Scientist: A phenylalanine stands out on a helix of this phage tail assembly protein, at one end of a site that mixes greasy and acidic side chains.

The target is: MANLSFNFNKIKRTYFNVTLKDGSVLQVKMPTKNTFGKVQALNRLQQDENADVGDVIDTMAGVMADCLSNNLNGIKVNAEQIADDYDIEEMTAFIAEYYEKFVGGIQNNPN

The starting minibinder, with 64 residues, is: SRRRRLRRSDRDLRRILRRLERYLERRADEIRRRYSDEDDGARAVVSVYEALIAVLRYLIRLLD

This is the structural model for those sequences.
Amino acid sequence: MANLSFNFNKIKRTYFNVTLKDGSVLQVKMPTKNTFGKVQALNRLQQDENADVGDVIDTMAGVMADCLSNNLNGIKVNAEQIADDYDIEEMTAFIAEYYEKFVGGIQNNPN
Amino acid sequence: SRRRRLRRSDRDLRRILRRLERYLERRADEIRRRYSDEDDGARAVVSVYEALIAVLRYLIRLLD
């Protein structure tokens, strides 16, 4: 066994502050495999002949809520509340910026 | 289907969706230009933008 130890709780983590419409601030973490996986639900919608505008909005809100729930605050963000409080422009802008902010995030802290 | 009765709001929504589609296309093109084709992070983000674009195009078709 190694003489050294590794503690996942002591790793410094890249995050950014997201201020929700109610003024609360979340420390949102980098995308994970799970947050990228939810994007696949969007791809499935284009294959669903019966999906309507509401279904698309609910799915986008699910993606956004999952991204926001990936935070250091231990807060679960409810997708239904996102769908109620945010419009499609706001959700699209957030999802795009979230992933773009982390496109160089693996590389934003070059050594 | 059950949203067909929203024709006036449909035109406004369709305009917003096309604007968002173009915005995402520009963002994806910038990422493709700025980062290597082999950058796994950039490829992943582009795939997210492509998924969003596909959904926006689907919505536009629903509103026609």

How do they meet?

Colleague: That phenylalanine is target F36. The binder's second helix lies against it and its nonpolar neighbors, while the first helix reaches target E89, T92 and E100. Every structure and binding outcome here is computed, and none is measured.

Scientist: Take L17P in the binder's first helix, with V55D and L59R in the second. The originals touch target I88, L42 and the V53/V56 pair, respectively.

Colleague: This mutant is predicted to bind far worse, with no reliable pose. Proline can break a helix, and two charges land on a greasy surface. Any of the three could be responsible.

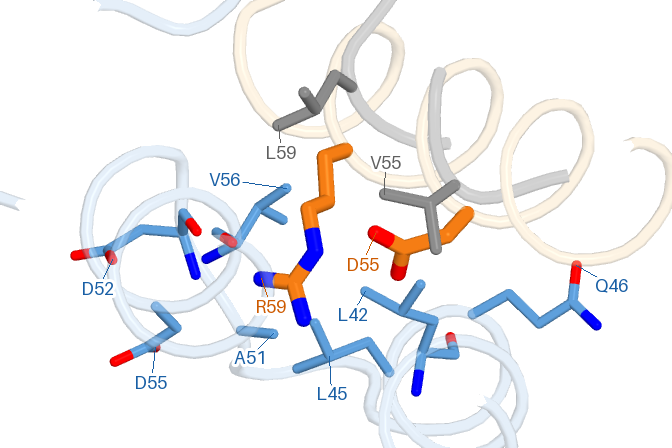
Binder L59R and V55D are overlaid on the earlier pose near target L42 and V56, with old side chains gray, new ones orange and target residues blue. Only one of the repeated predictions is pictured each time, with dashes for its possible hydrogen bonds; the text counts only contacts that most of the models share.

Scientist: What about V45M? That second-helix valine rests against target Y99 and V103.

Colleague: The modelled interface deteriorates, and the binder's placement becomes uncertain. Methionine is also nonpolar, but may be too long for this spot.

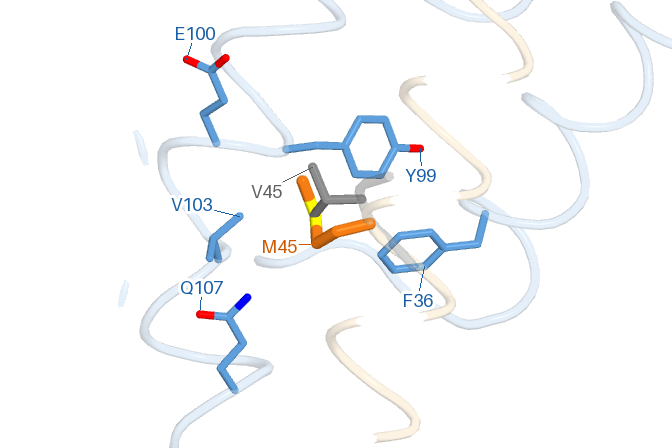
Binder V45M is shown with target F36, Y99 and V103.

Scientist: In the first helix, consider L17M, L20F and R27Q. L17 touches target I88, L20 touches target E89 and T92, and R27 forms a salt bridge with target E100.

Colleague: That is expected to be a weaker binder, without a dependable pose. Glutamine cannot keep the charge pairing, and both leucine replacements change shape, but their effects can't be separated.

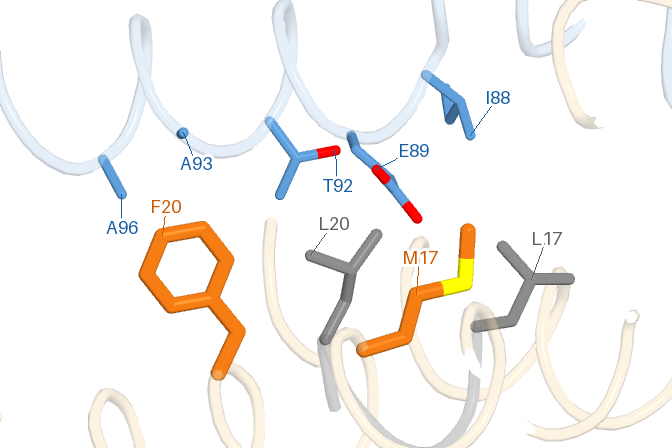
Binder L20F and L17M appear beside target I88, E89 and T92.

Scientist: And D10P, early in the first helix, where the aspartate has no lasting target contact?

Colleague: It is predicted to bind better, so it becomes the parent sequence. The proline stays off the target too, although binder V45 gains contact with target F36. Proline often suits a helix's first turn and may steady it; the contacts alone don't explain the gain.

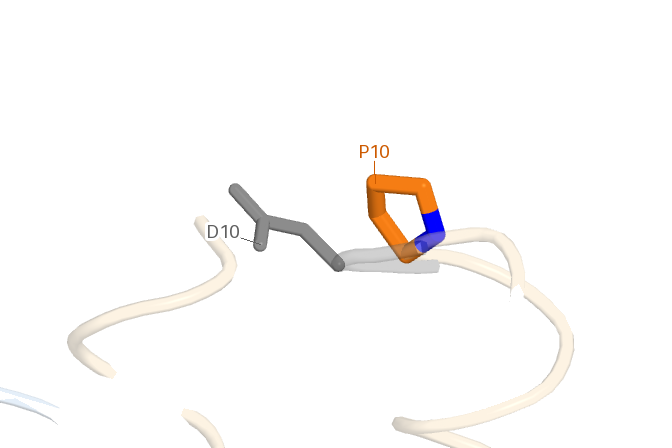
Binder D10P is shown with no target residue close enough to draw.

Scientist: Next come R4P, A54D, V55Y and Y58R. R4, in the opening loop, has no steady contact. In the second helix, A54 touches target Q46 and V55 target L42, while Y58 rests on target A51 and V56 and hydrogen-bonds to the backbone of target D48 and A51.

Colleague: The modelled interface deteriorates. P4 reaches target I57, Y55 spreads across target L42, M60 and their neighbors, and D54 only grazes target Q46. R58 makes backbone hydrogen bonds but lacks the ring's packing, a loss that may outweigh the additions.

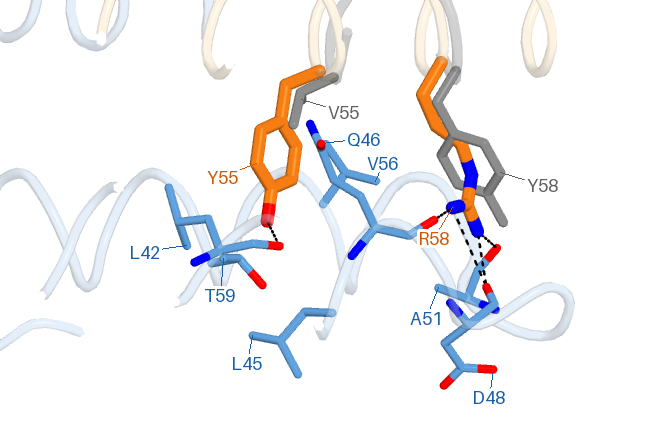
Binder Y58R and V55Y are shown among target L42, Q46, D48 and V56.

Scientist: What of V48R, Y49H, A54H and L62W, all in the second helix? V48 sits among target F36, V39 and Y99, and Y49 touches and hydrogen-bonds to target A96. A54 meets target Q46, and L62 target D52 and V53.

Colleague: A far weaker binder is expected, and no trustworthy pose emerges. Arginine in a nonpolar cluster is my main suspect, though nothing isolates it.

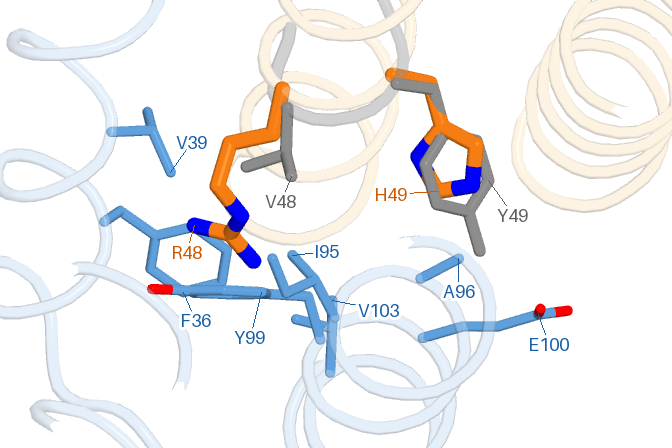
Binder V48R and Y49H are overlaid on the earlier pose near target F36, V39, A96 and Y99.

Scientist: How does L24N fare? This first-helix leucine lies against target T92.

Colleague: It is predicted to bind worse. Asparagine only brushes target T92 and A96, and binder V45 leaves target F36, although some contacts appear elsewhere. The shorter, polar side chain probably covers threonine's methyl group poorly.

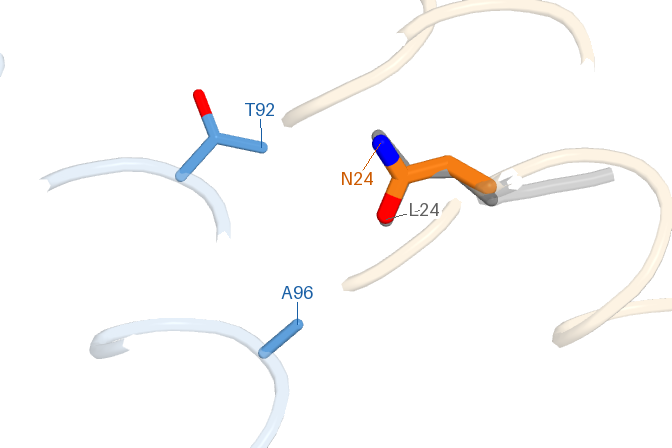
Binder L24N is drawn with target T92 and A96.

Scientist: Consider L6K, A54S, Y58A and L59I. L6, in the opening loop, touches target V53 and I57, and A54 touches target Q46. Y58 has its packing and backbone bonds around target A51, and L59 meets target V53, V56 and I88.

Colleague: The modelled interface deteriorates sharply, leaving no credible pose. Removing the tyrosine and putting a charge at position 6 could both strip cover from the target's nonpolar patch, though all four substitutions remain suspects.

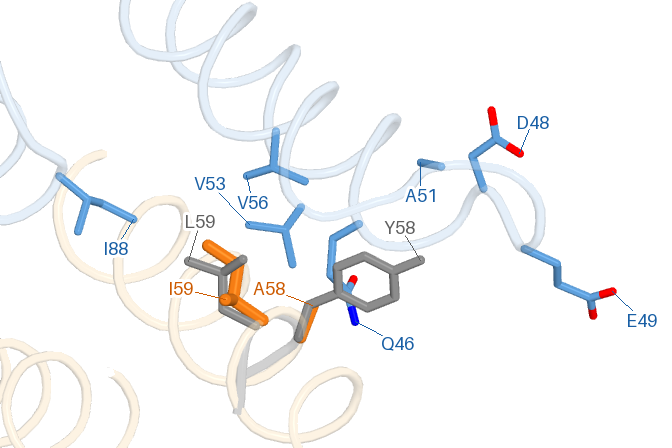
Binder L59I and Y58A are shown near target D48, A51, V53 and V56.

Scientist: Back at the leucine against target T92, what does L24F do?

Colleague: This mutant is predicted to bind far worse, and its position is unresolved. The ring may be too bulky. Together with the asparagine result, that suggests both size and nonpolar character matter here.

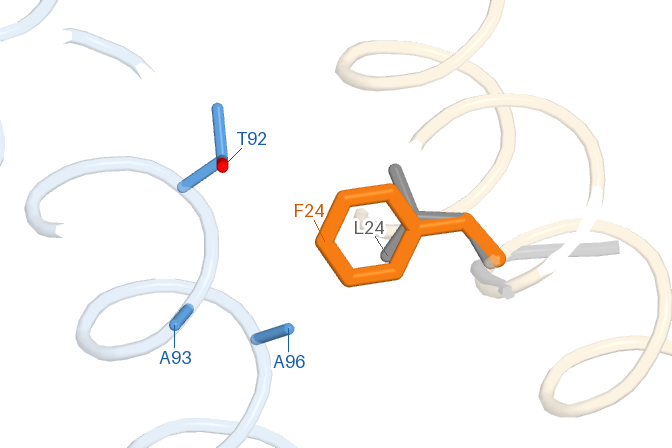
Binder L24F is drawn with target T92, A93 and A96.

Scientist: One turn earlier, L20 touches target E89 and T92. What about L20K?

Colleague: It is expected to be a weaker binder. Lysine merely skims target E89 and A93, while binder L17 loses target I88 and binder V45 loses target F36. Despite the nearby acid, this position seems to need packing more than charge.

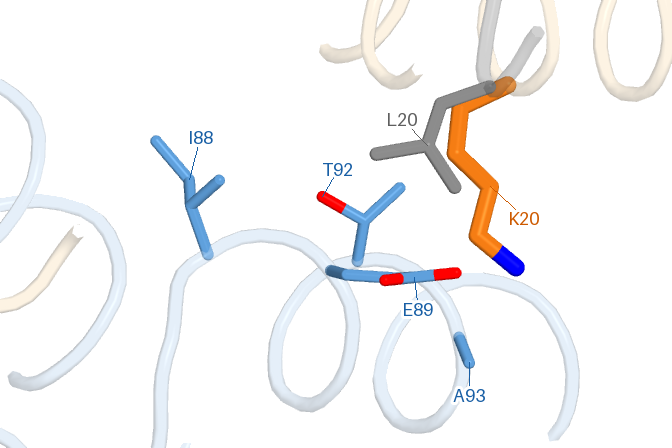
Binder L20K appears beside target I88, E89, T92 and A93.

Scientist: Now R2K and D37A in loops, R14K in the first helix and E50Q in the second. None of the originals holds a target contact.

Colleague: The modelled interface improves, and all four enter the parent sequence. The replacements make no steady contact in this comparison either, so the reason is unclear. Removing two acids might suit an acidic site.

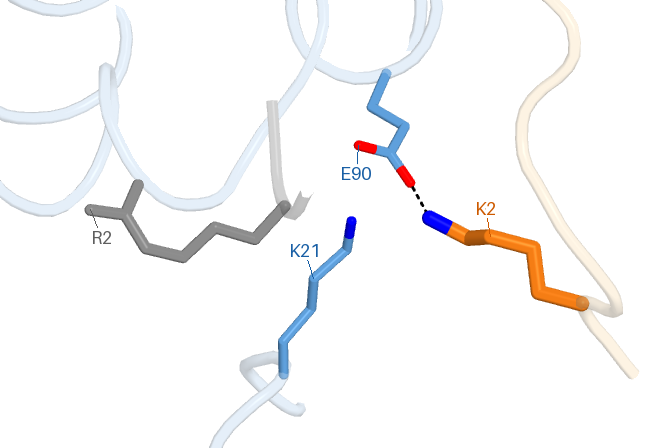
Binder R2K is shown near target K21 and E90, with the old binder overlaid on the new pose.

Scientist: What about R4P, R5W and L17A? Neither loop arginine holds a contact, while L17 touches target I88.

Colleague: This mutant is predicted to bind far better and becomes the parent sequence. P4 settles against target D85, Y86 and D87, and W5 covers target V53, G54 and I57. A17 has no contact, but binder L20 picks up target I88 and binder R8 pairs with target D87. Binder Y58 gains target L45 and loses one backbone bond, and binder L59 leaves target I88.

A stiffer loop carrying a broad ring plausibly extends the interface. The credit is shared, and R4P also appeared in an earlier, less favorable combination.

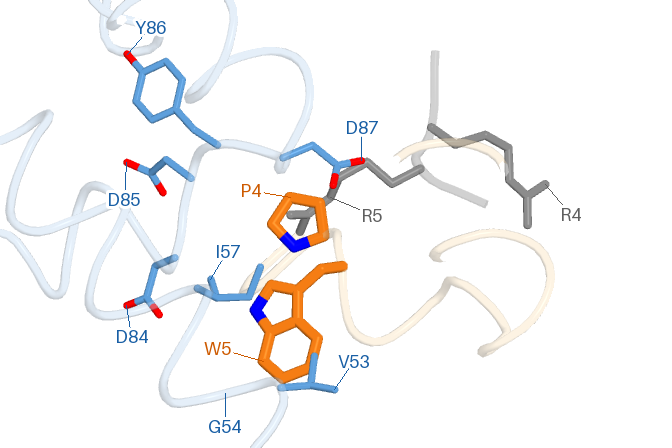
Binder R4P and R5W are shown with target V53, I57, Y86 and D87, with the old binder overlaid on the new pose.

Scientist: Take Y35V, G41Y, V48L and V55F. Y35, between the helices, touches target V103, and G41 grazes target F102 and V103. V48 meets target F36, V39 and Y99, and V55 meets target L42, L45 and M60.

Colleague: A weaker binder is expected. V35 shifts to target Q107, Y41 reaches target F36 and its surroundings, L48 keeps the same partners, and F55 adds target V56. However, binder W5 loses target V53, and binder A51 loses target L42. Extra bulk may shift the helix from its seat.

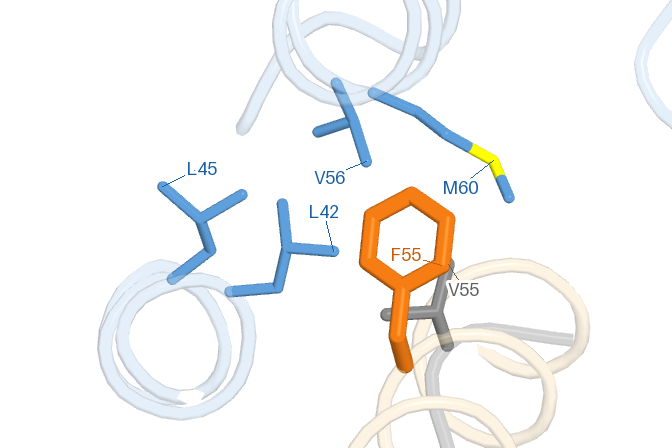
Binder V55F is drawn among target L42, L45, V56 and M60.

Scientist: And I16D, where the first-helix isoleucine rests on target E89?

Colleague: The modelled interface is about as good as before, and the parent sequence stays. Aspartate just brushes target I88. Binder L13 gains that residue, while binder R8 loses its salt bridge to target D87. Position 16 seems to be a tolerant edge.

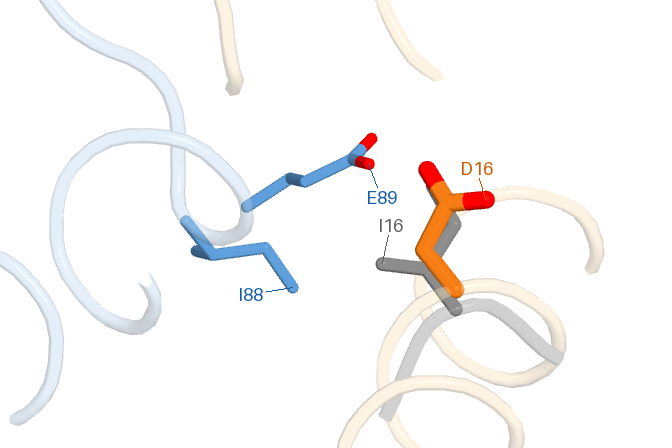
Binder I16D appears beside target I88 and E89.

Scientist: Consider P4S, I16Q, L20F and V48A. P4 lies along target D85 to D87, and I16 on target E89. L20 touches target I88, E89 and T92, and V48 touches target F36, V39 and Y99.

Colleague: That is predicted to bind far worse. S4 loses the loop contacts, and Q16 touches only lightly. F20 trades target I88 for A93, and A48 no longer reaches target V39. Several small losses of fit probably add up.

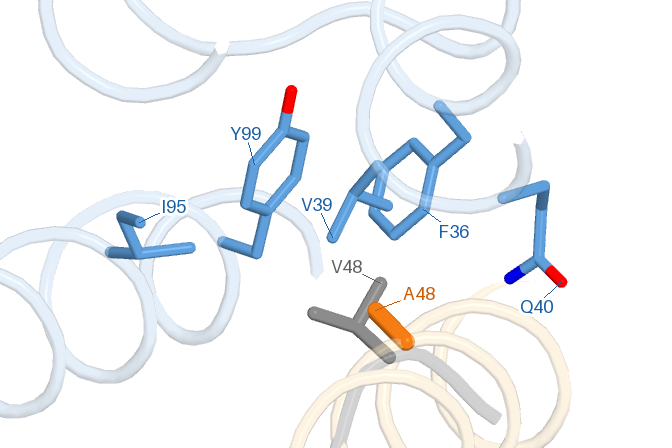
Binder V48A is shown with target F36, V39 and Y99.

Scientist: What about I16Q, I31T, L52V and R61V? In the first helix, I16 touches target E89 and I31 target E100. In the second, L52 meets target L42 and I95, and R61 has no steady contact.

Colleague: Predicted binding is essentially unchanged, so these aren't carried forward. Q16 and binder L13 touch target I88, T31 and V61 hold no contact, and V52 only skims its neighbors. The gains may offset the losses.

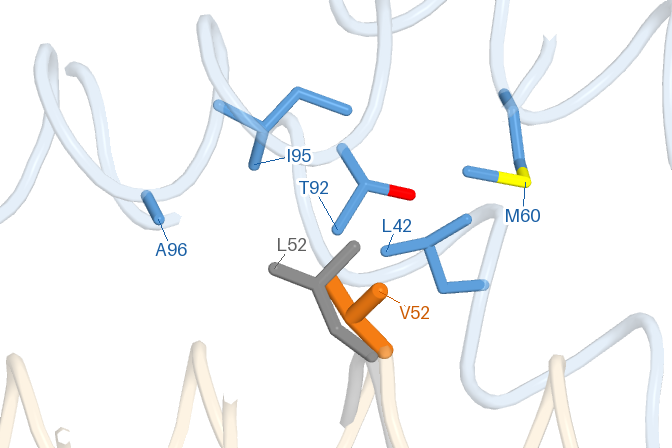
Binder L52V is drawn with target L42, M60, T92 and I95.

Scientist: Which design comes out best overall?

Colleague: The one carrying R2K, R4P, R5W, D10P, R14K, L17A, D37A and E50Q. It is predicted to bind far better than the start, with a confidently modelled interface.

Its sequence is: SKRPWLRRSPRDLKRIARRLERYLERRADEIRRRYSAEDDGARAVVSVYQALIAVLRYLIRLLD

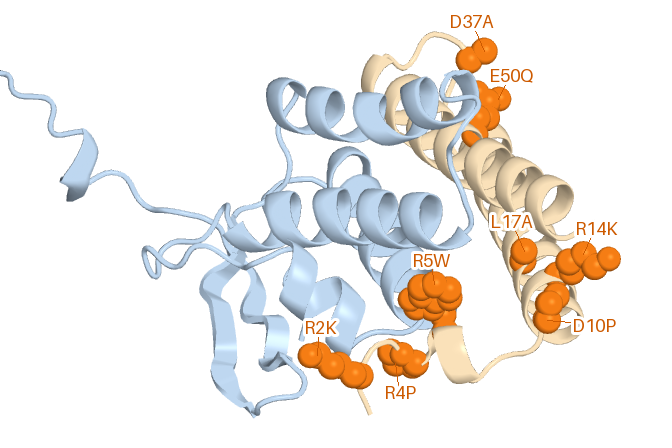
The final complex shows the target in pale blue, the binder in pale orange and side chains that differ from the start as orange spheres.

Scientist: So what does this target want from a binder?

Colleague: The predictions favor a second helix with modest nonpolar side chains: V45 against target V103, V48 among target F36, V39 and Y99, V55 against target L42, and L59 against target V53 and V56. Binder Y58 supplies both a ring for packing and a hydrogen bond to the backbone of target D48.

On the first helix, they favor leucines at 20 and 24 over target T92, flanked by R19 and R27 pairing with target E89 and E100. In the opening loop, the favored combination is a rigid P4 and an aromatic W5, with R3 pairing with target D58 and D84, and R8 with target D87 and E89. Binder position 16 tolerates polar replacements.

They argue against lengthening V45, putting a polar or aromatic residue at 24, or placing lysine at 20. Less certainly, because those substitutions came in groups, they discourage charge or extra bulk at 48 and 55, losing Y58, and proline in the middle of a helix.